Client: The target is chloroplastic thioredoxin-like 2-1 from Gracilariopsis chorda: MQPAFTSPTSLRIASVSQTCIQTCHRRPLRASVATPPPPLRPSDKSSSPHEHASPALPVIGAEALQRELNTVPADKFVVVMFHARWCRVCKTLSSKLYRVTQRFPNILWLAVDFAEVPNKQLSSQLGVRLLPTFRFYQPGANIDDALDHFTSGPFGAKRLIERLEDQRSAGFL

The starting minibinder is: NMEEERKDAYEFLKALNPEWGEEYKKMPEDIQKKIYYALKDDMQYPDFDPEFYKKISEKIKKVLQ

Predicted structure:
């Protein structure tokens, strides 16, 4: 039997999944806007590294990203992190973002996870080819018009902090 | 951590193609590990076009051979 790796395209299947018959417990839709601050963190586990903790709010797709940029308060500076849940460098860097926020408290962090299908298209639109990648924006900017974009490289948050200091020196932060 | 490496490869393959994720989970652990190390640099390269899928498929076939 051949492995399924021989045919990536697949398809649309015909069968309709019909079964959702009862009951959608319709939870109220959580707002995807970035107005609320991140909720306080529950204490999760005890001794493992916290590589999955992050202040960044998830965004799915170009329209949602543009909407976030259009609604962010004018005194914020927006940093978008492109990442994936399988990326170890990304996980390590995400665990350091709270320390970066201590140095730059007006940042709104957004996260674009490549595991989401609309984010694959967004990443292609913006030319993001390496993870993790950061893009900086002013409030109200078009998503194509980042102030800066770069990959973090192998040294943790050092490049990110240097690029944020450049923006602070230029008066955008 | 070998368990986290195999989980990362699983999530990557599932994001490319759910059938690839399911086949990966059925493979022996030593093969799963070899696939992880064959793909670890590609997993940070998010170019989801047909050439990327073909490249990943060919690398997996090479490990299985």
């Amino acid at each position: 039997m051949q492995p399924a790796f021989t045919s990536p395209t697949s398809l649309r299947i015909a069968s309709v999944s019909q079964t959702c018959i009862q009951t959608c417990h319709r939870r109220p839709l959580r707002a995807s806007v970035a107005t609320p601050p991140p909720p306080l963190r529950p204490s999760d586990k005890s001794s493992s590294p916290h590589e999955h903790a992050s202040p960044a709010l998830p965004v799915i797709g170009a329209e949602a990203l543009q909407r976030e940029l259009n609604t962010v308060p004018a005194d914020k500076f927006v940093v978008v992190m492109f990442h994936a849940r399988w990326c170890r460098v990304c996980k390590t860097l995400s665990s350091k973002l709270y320390r970066v926020t201590q140095r730059f408290p007006n940042i709104l962090w957004l996260a674009v996870d490549f595991a989401e299908v609309p984010n694959k298209q967004l990443s292609s639109q913006l030319g993001v080819r390496l993870l993790p990648t950061f893009r900086f924006y002013q409030p109200g900017a078009n998503i194509d018009d980042a102030l800066d974009h770069f990959t973090s490289g192998p040294f943790g948050a050092k490049r990110l902090i240097e690029r944020l200091e450049d923006q602070r020196s230029a008066g955008f932060l | 951590n070998m368990e986290e490496e195999r989980k990362d490869a699983y999530e990557f393959l599932k994001a490319l193609n759910p059938e690839w994720g399911e086949e990966y989970k059925k493979m022996p652990e030593d093969i799963q590990k070899k696939i992880y190390y064959a793909l670890k640099d590609d997993m940070q390269y998010p170019d989801f076009d047909p050439e990327f899928y073909k490249k990943i498929s060919e690398k997996i076939k090479k490990v299985l051979q």

Consultant: Every structure and effect I describe is computed rather than measured.

Client: Tell me whether aspartate in place of the binder's Glu23 affects binding.

Consultant: It doesn't appear to in the prediction. Glu23, in helix 2, lies against target Pro3, Ala4 and Phe5 and hydrogen-bonds to the Ala4 backbone. The shorter aspartate keeps only Phe5, and the shifted binder loses a backbone hydrogen bond from its Gln44 to target Leu131. Those contacts seem dispensable here.

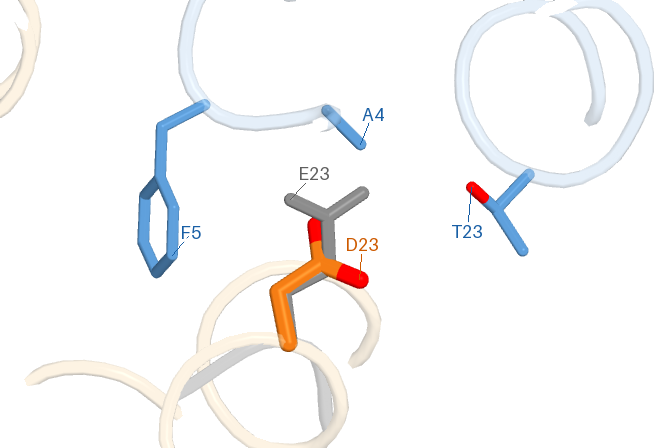
Aspartate in place of Glu23 near target Ala4 and Phe5, with the old side chain gray, the new one orange and target residues blue. Only one of the repeated predictions is pictured each time, with dashes for its possible hydrogen bonds; the description keeps to bonds found in a majority of the models.

Client: What's threonine in place of Ser57 likely to do to binding?

Consultant: Likely nothing. Ser57, in helix 4, has no consistent target partner. Threonine adds a methyl group and just grazes target Phe5, while binder Trp20 picks up target Leu11, apparently too little to matter.

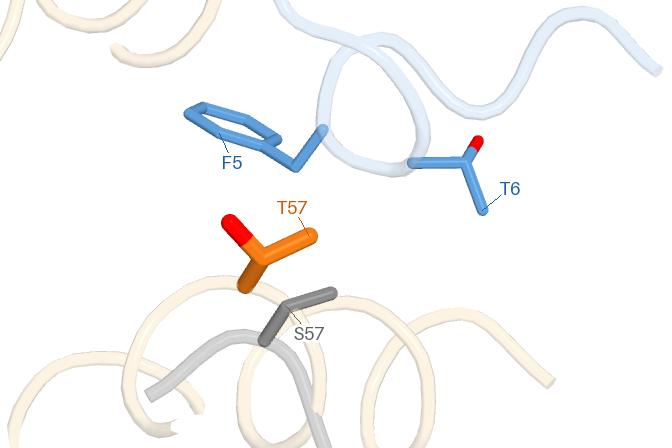
Threonine in place of Ser57, with target Phe5 and Thr6.

Client: Evaluate isoleucine in place of Asp8 against the incumbent, our best design so far.

Consultant: It probably underperforms. Asp8, in helix 1, rests on target Trp86 and forms salt bridges with Arg88 and Lys91. Isoleucine gives no reliable placement of the binder, which suggests that a hydrophobic group cannot stand in for that negative charge.

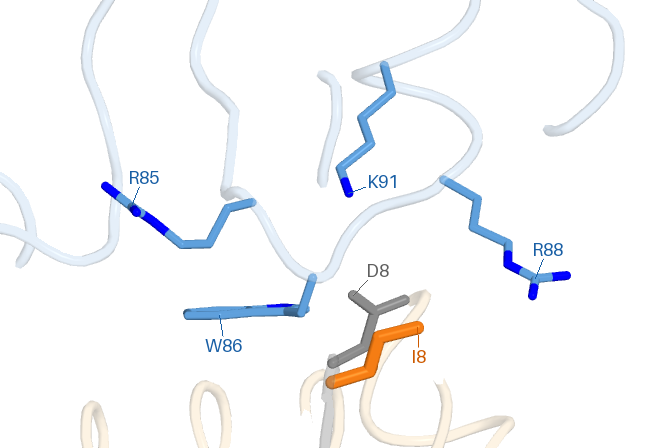
Isoleucine in place of Asp8, with target Trp86, Arg88 and Lys91.

Client: Does the variant with isoleucine in place of Trp20 show enhanced affinity?

Consultant: No, predicted affinity is comparable. Trp20, in helix 2, leans on target Phe5, a contact the smaller isoleucine gives up. The binder moves: Met43 loses target Trp86 and Gln44 its bond to Leu131. Meanwhile, binder Glu4 forms a salt bridge with target Arg85, though binder Lys7 brings a like charge close. Gains and losses may cancel.

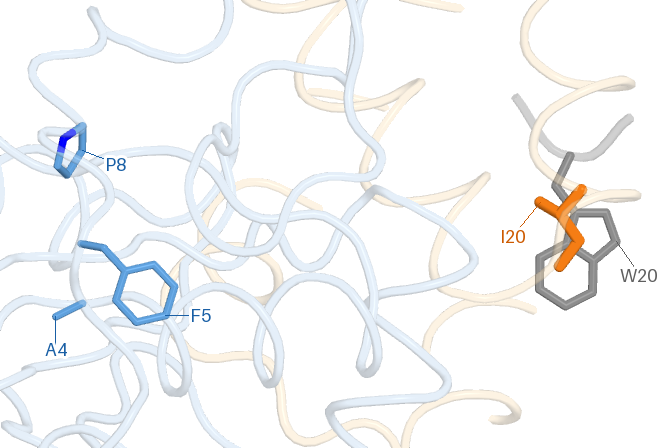
Isoleucine in place of Trp20, with target Ala4, Phe5 and Pro8.

Client: Tell me whether lysine in place of Glu11 affects binding.

Consultant: It seems to: predicted binding weakens. Glu11, in helix 1, sits against target Arg85 and Trp86. With lysine, the binding arrangement becomes uncertain, plausibly because a positive charge now faces the arginine.

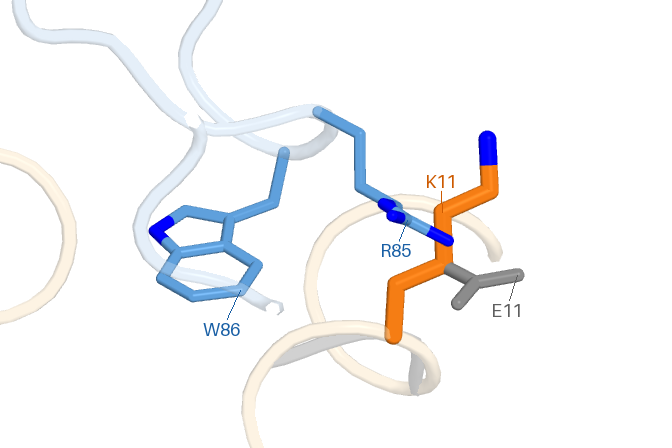
Lysine in place of Glu11, overlaid on the earlier complex beside target Arg85 and Trp86.

Client: What's threonine in place of Glu4 likely to do?

Consultant: Likely nothing. Glu4, early in helix 1, only brushes target Arg88. The short, neutral threonine has no lasting contact, and the binder shifts. This peripheral charge seems to contribute little to the starting design.

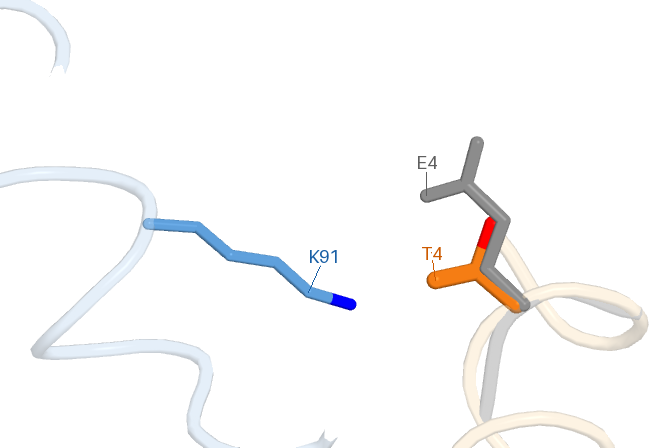
Threonine in place of Glu4, with target Lys91.

Client: Evaluate aspartate in place of Glu19.

Consultant: It probably matches the incumbent. Neither residue engages the target consistently from this spot in helix 2, and the mutation keeps the charge while merely shortening the side chain.

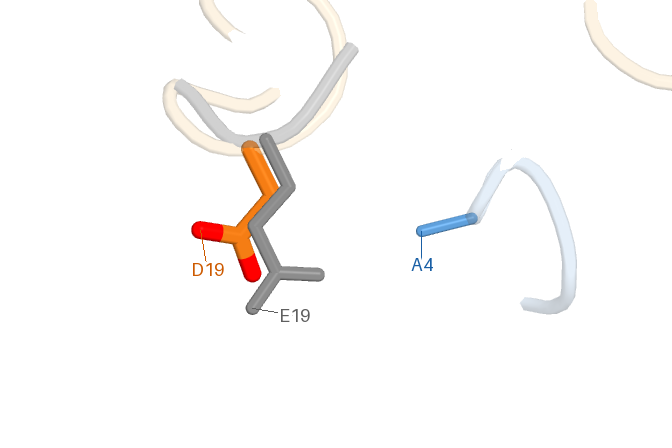
Aspartate in place of Glu19, with target Ala4.

Client: Does valine in place of Met43 enhance affinity?

Consultant: No, it is computed to be comparable. Met43, in helix 3, contacts target Trp86 and hydrogen-bonds to it through the binder backbone, and valine preserves both. The following loop trades contacts: Gln44 bonds to the backbones of target Trp86 and Arg88 instead of Leu131, and Asp47 gains Leu130, while Pro46 loses Phe114 and Phe48 loses Lys120. A smaller hydrophobic residue appears sufficient.

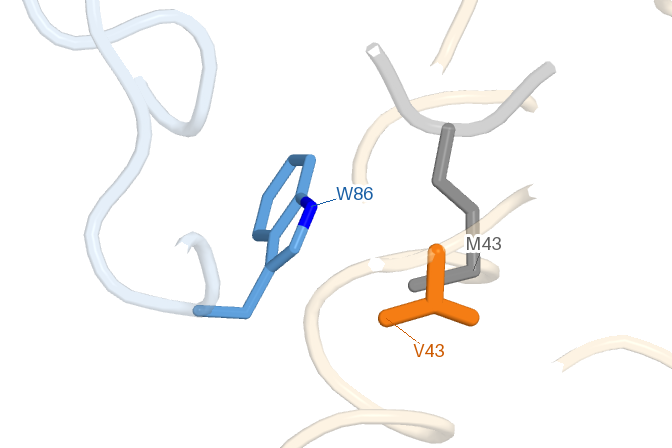
Valine in place of Met43, with target Trp86.

Client: Tell me whether isoleucine in place of Tyr53 affects binding.

Consultant: It seems to: modelled binding weakens. Tyr53, in helix 4, has no regular target contact, yet isoleucine leaves the binder without a dependable position. The contacts don't explain this; the ring may support the binder's own fold.

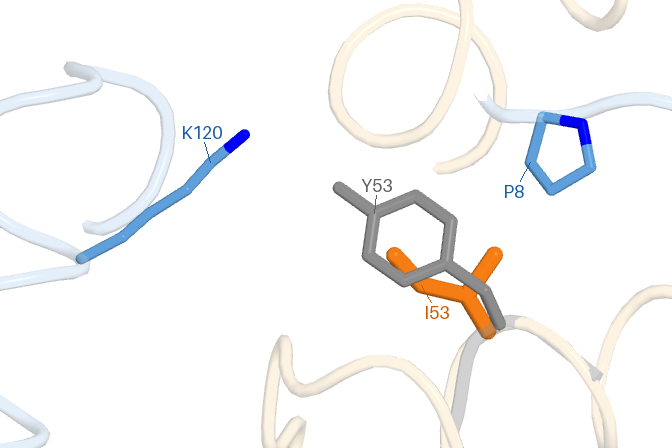
Isoleucine in place of Tyr53, overlaid on the earlier complex with target Pro8 and Lys120.

Client: What's lysine in place of Asp8 likely to do?

Consultant: Likely diminish binding greatly. No convincing complex emerges. Isoleucine removed the charge that pairs with target Arg88 and Lys91, whereas lysine reverses it. Repulsion on top of lost salt bridges would explain the larger penalty.

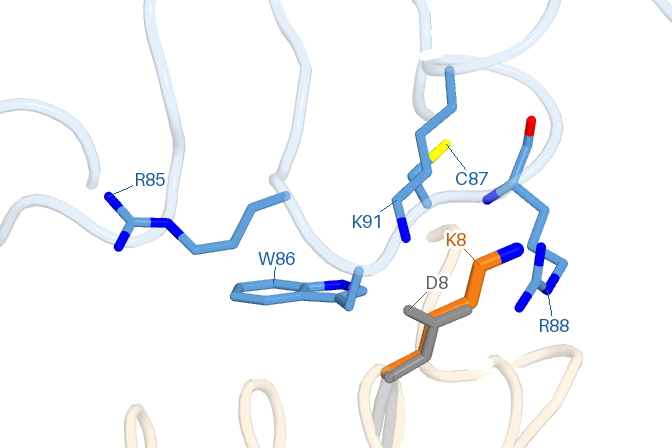
Lysine in place of Asp8, overlaid on the earlier complex with target Trp86, Arg88 and Lys91.

Client: Evaluate valine in place of Gln44.

Consultant: It probably underperforms the incumbent. Gln44, in the loop after helix 3, makes a backbone-to-backbone hydrogen bond with target Leu131. With valine, the binder's placement is doubtful. Other variants lose that bond harmlessly, so the cause may be the missing polar side chain, or valine's branching constraining the loop.

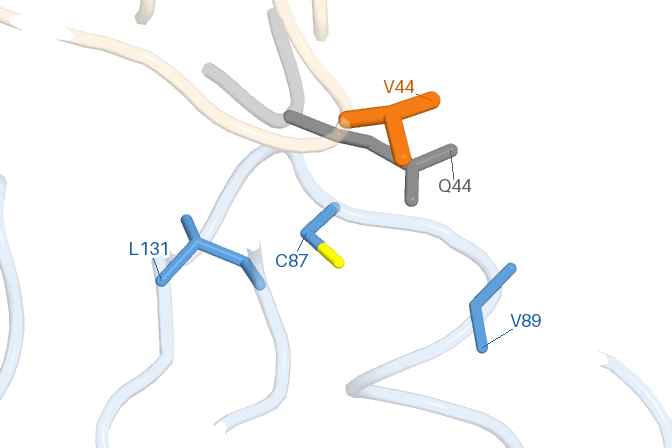
Valine in place of Gln44, overlaid on the earlier complex with target Cys87, Val89 and Leu131.

Client: Does aspartate in place of Phe48 enhance affinity?

Consultant: No, predicted affinity is diminished. From the same loop, Phe48 nestles against target Trp86, Phe114 and Lys120. Aspartate yields no trustworthy arrangement, presumably because a small charged group is a poor partner for two aromatic rings, even with a lysine nearby.

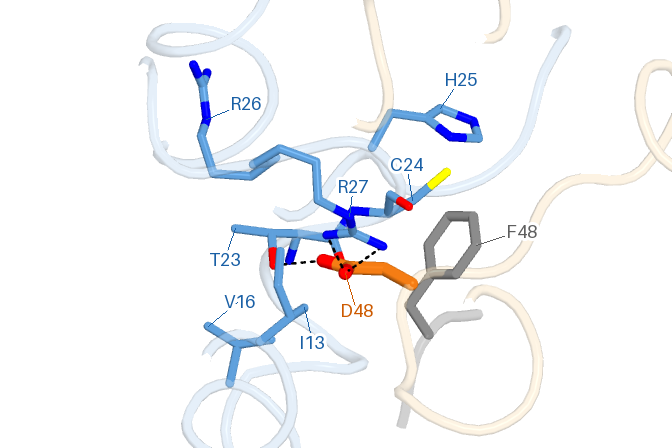
Aspartate in place of Phe48, with target Ile13, Val16 and Thr23 through Arg27.

Client: Tell me whether serine in place of Ala15 affects binding.

Consultant: It seems to: predicted binding improves greatly, and this variant becomes the incumbent. Ala15, in helix 1, touches target Trp86 and hydrogen-bonds to Lys120 through its backbone. Serine keeps Trp86, adds target Ala115 and bonds to Lys120 through its hydroxyl. Binder Gln44 also gains a side-chain bond to the target Leu131 backbone, although binder Glu11 leaves Trp86. The hydroxyl seems to offer a polar partner while taking little extra room.

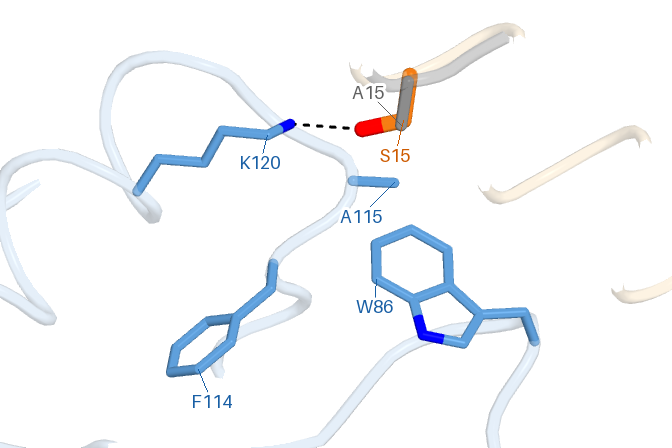
Serine in place of Ala15, with target Trp86, Phe114, Ala115 and Lys120.

Client: What's phenylalanine in place of that Ser15 likely to do?

Consultant: Likely diminish binding sharply. The ring meets target Trp86, Phe114 and Lys120, but the hydrogen bond to Lys120 reverts to the binder backbone. The binder shifts, losing both Gln44 bonds to target Leu131 and the Met43 bond to target Trp86. New salt bridges to target Arg85 don't compensate. I infer that the ring's bulk displaces the loop from its partners.

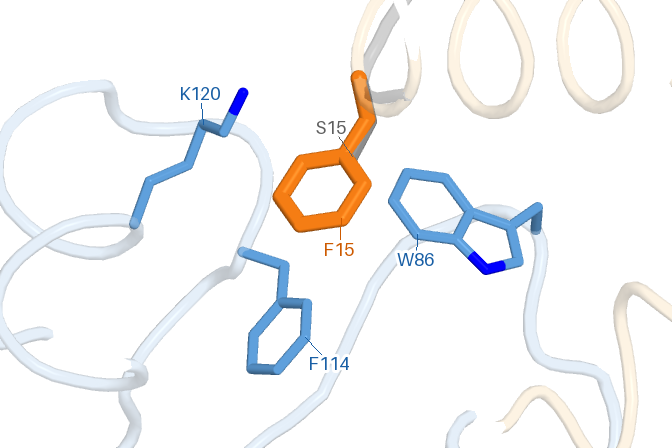
Phenylalanine in place of Ser15, with target Trp86, Phe114 and Lys120.

Client: Evaluate phenylalanine in place of Gln44.

Consultant: It probably underperforms the incumbent by a wide margin. Gln44 now holds the target Leu131 backbone through both its own backbone and its side chain. Phenylalanine loses both bonds and only skims target Cys87 and Leu131 as the binder moves. Together with valine, this suggests the position needs a flexible, polar side chain.

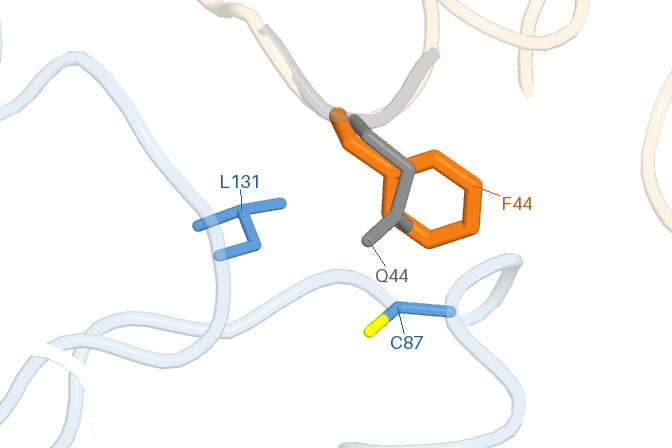
Phenylalanine in place of Gln44, with target Cys87 and Leu131.

Client: Does glutamate in place of Leu16 enhance affinity?

Consultant: No, it is predicted to fall. At this helix 1 position, both residues make only glancing contact with target Lys120, so the new charge earns no salt bridge there. Binder Asp8 gains one with target Arg88, but the shifted binder loses Gln44's side-chain bond to Leu131. Leucine may help keep the binder's helices in position.

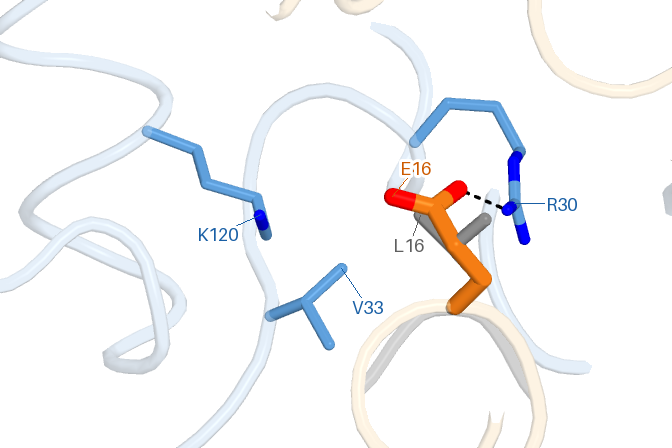
Glutamate in place of Leu16, with target Arg30, Val33 and Lys120.

Client: Tell me whether lysine in place of Glu5 affects binding.

Consultant: It seems to: computed binding weakens severely. In the incumbent, Glu5 in helix 1 forms a salt bridge with target Arg88. Lysine finds no stable partner. Binder Glu4 takes over the bridge, but the binder shifts and Gln44 again loses its side-chain bond. As at positions 8 and 11, positive charge seems ill suited to this basic patch.

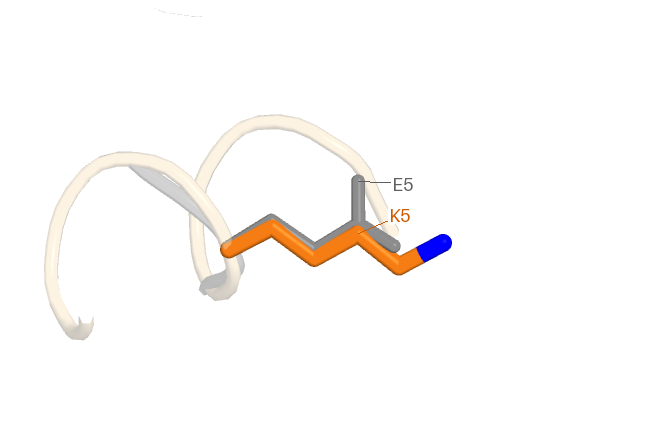
Lysine in place of Glu5, with no target residue near enough to draw.

Client: What's isoleucine in place of Pro46 likely to do?

Consultant: Likely enhance binding, making this variant the incumbent, with Ser15 retained. In the loop, Pro46 lies on target Phe114 and Leu131. Isoleucine keeps both, adds Val128 and Arg129, and makes a backbone-to-backbone hydrogen bond with Arg129. Unlike proline, it has a backbone NH to donate, which may help alongside the broader hydrophobic contact. As the binder adjusts, its Glu11 regains target Trp86 and its Phe48 loses target Lys120.

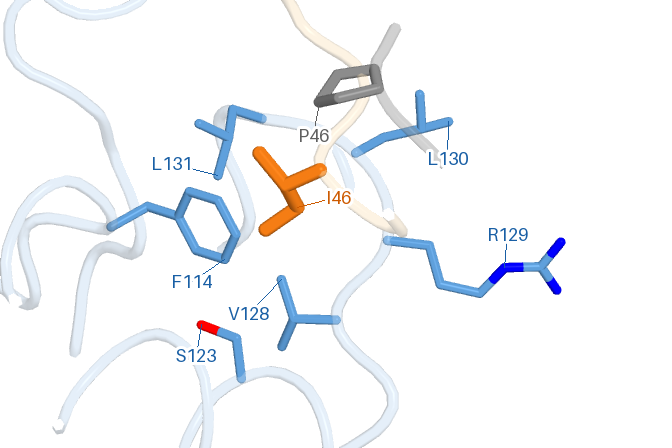
Isoleucine in place of Pro46, with target Phe114, Val128, Arg129 and Leu131.

Client: Evaluate arginine in place of Met43.

Consultant: It probably underperforms the incumbent. Arginine retains the contact and backbone hydrogen bond with target Trp86, while the binder shifts and its Lys61 reaches target Phe5. The contacts don't account for the drop. Since valine was tolerated earlier, positive charge near the target's basic patch is a possible cause.

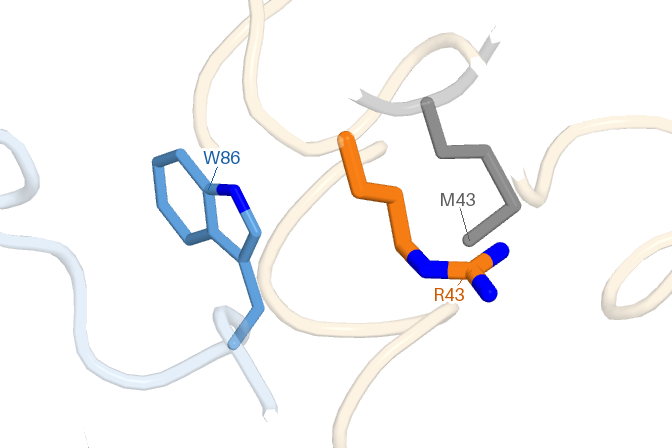
Arginine in place of Met43, with target Trp86.

Client: Which design comes out best overall?

Consultant: The one with serine in place of Ala15 and isoleucine in place of Pro46. Its interface is confidently modelled, and its predicted binding far exceeds the starting design's. Its sequence is: NMEEERKDAYEFLKSLNPEWGEEYKKMPEDIQKKIYYALKDDMQYIDFDPEFYKKISEKIKKVLQ

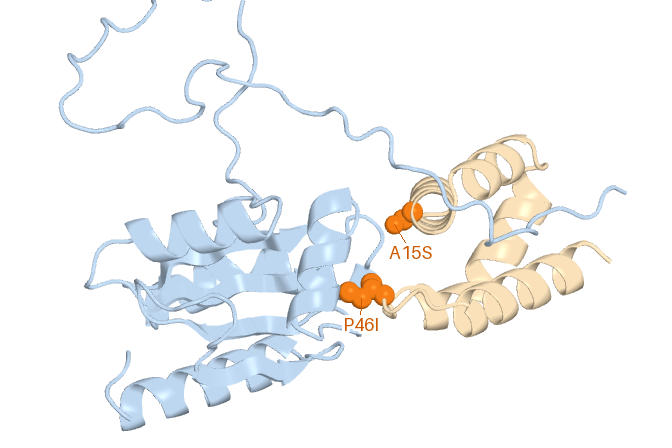
The final complex, with the target pale blue, the binder pale orange and the mutated side chains as orange spheres.

Client: What does this target want from a binder?

Consultant: The predictions favor an acidic helix 1 facing target Arg85, Arg88 and Lys91. Keep binder Glu5, Asp8 and Glu11, and avoid lysine at all three. Target Trp86 is surrounded by binder Asp8, Glu11, Phe12, Ser15 and Met43. Position 15 does best with a small hydroxyl-bearing side chain that reaches target Lys120, and poorly with a bulky ring. Position 43 accepts methionine or valine, but arginine is disfavored.

In the binder's loop, they favor glutamine at 44 to hydrogen-bond with the target Leu131 backbone, rather than valine or phenylalanine. Isoleucine at 46 covers target Phe114, Val128 and Leu131 and pairs with the Arg129 backbone, and phenylalanine at 48 suits target Phe114 better than aspartate does.

Binder Leu16 and Tyr53 are worth keeping despite their sparse contacts. Positions 4, 19, 20, 23 and 57 tolerate the mutations tried, so the contacts around target Phe5 look more forgiving than those at the basic patch and the binder's loop.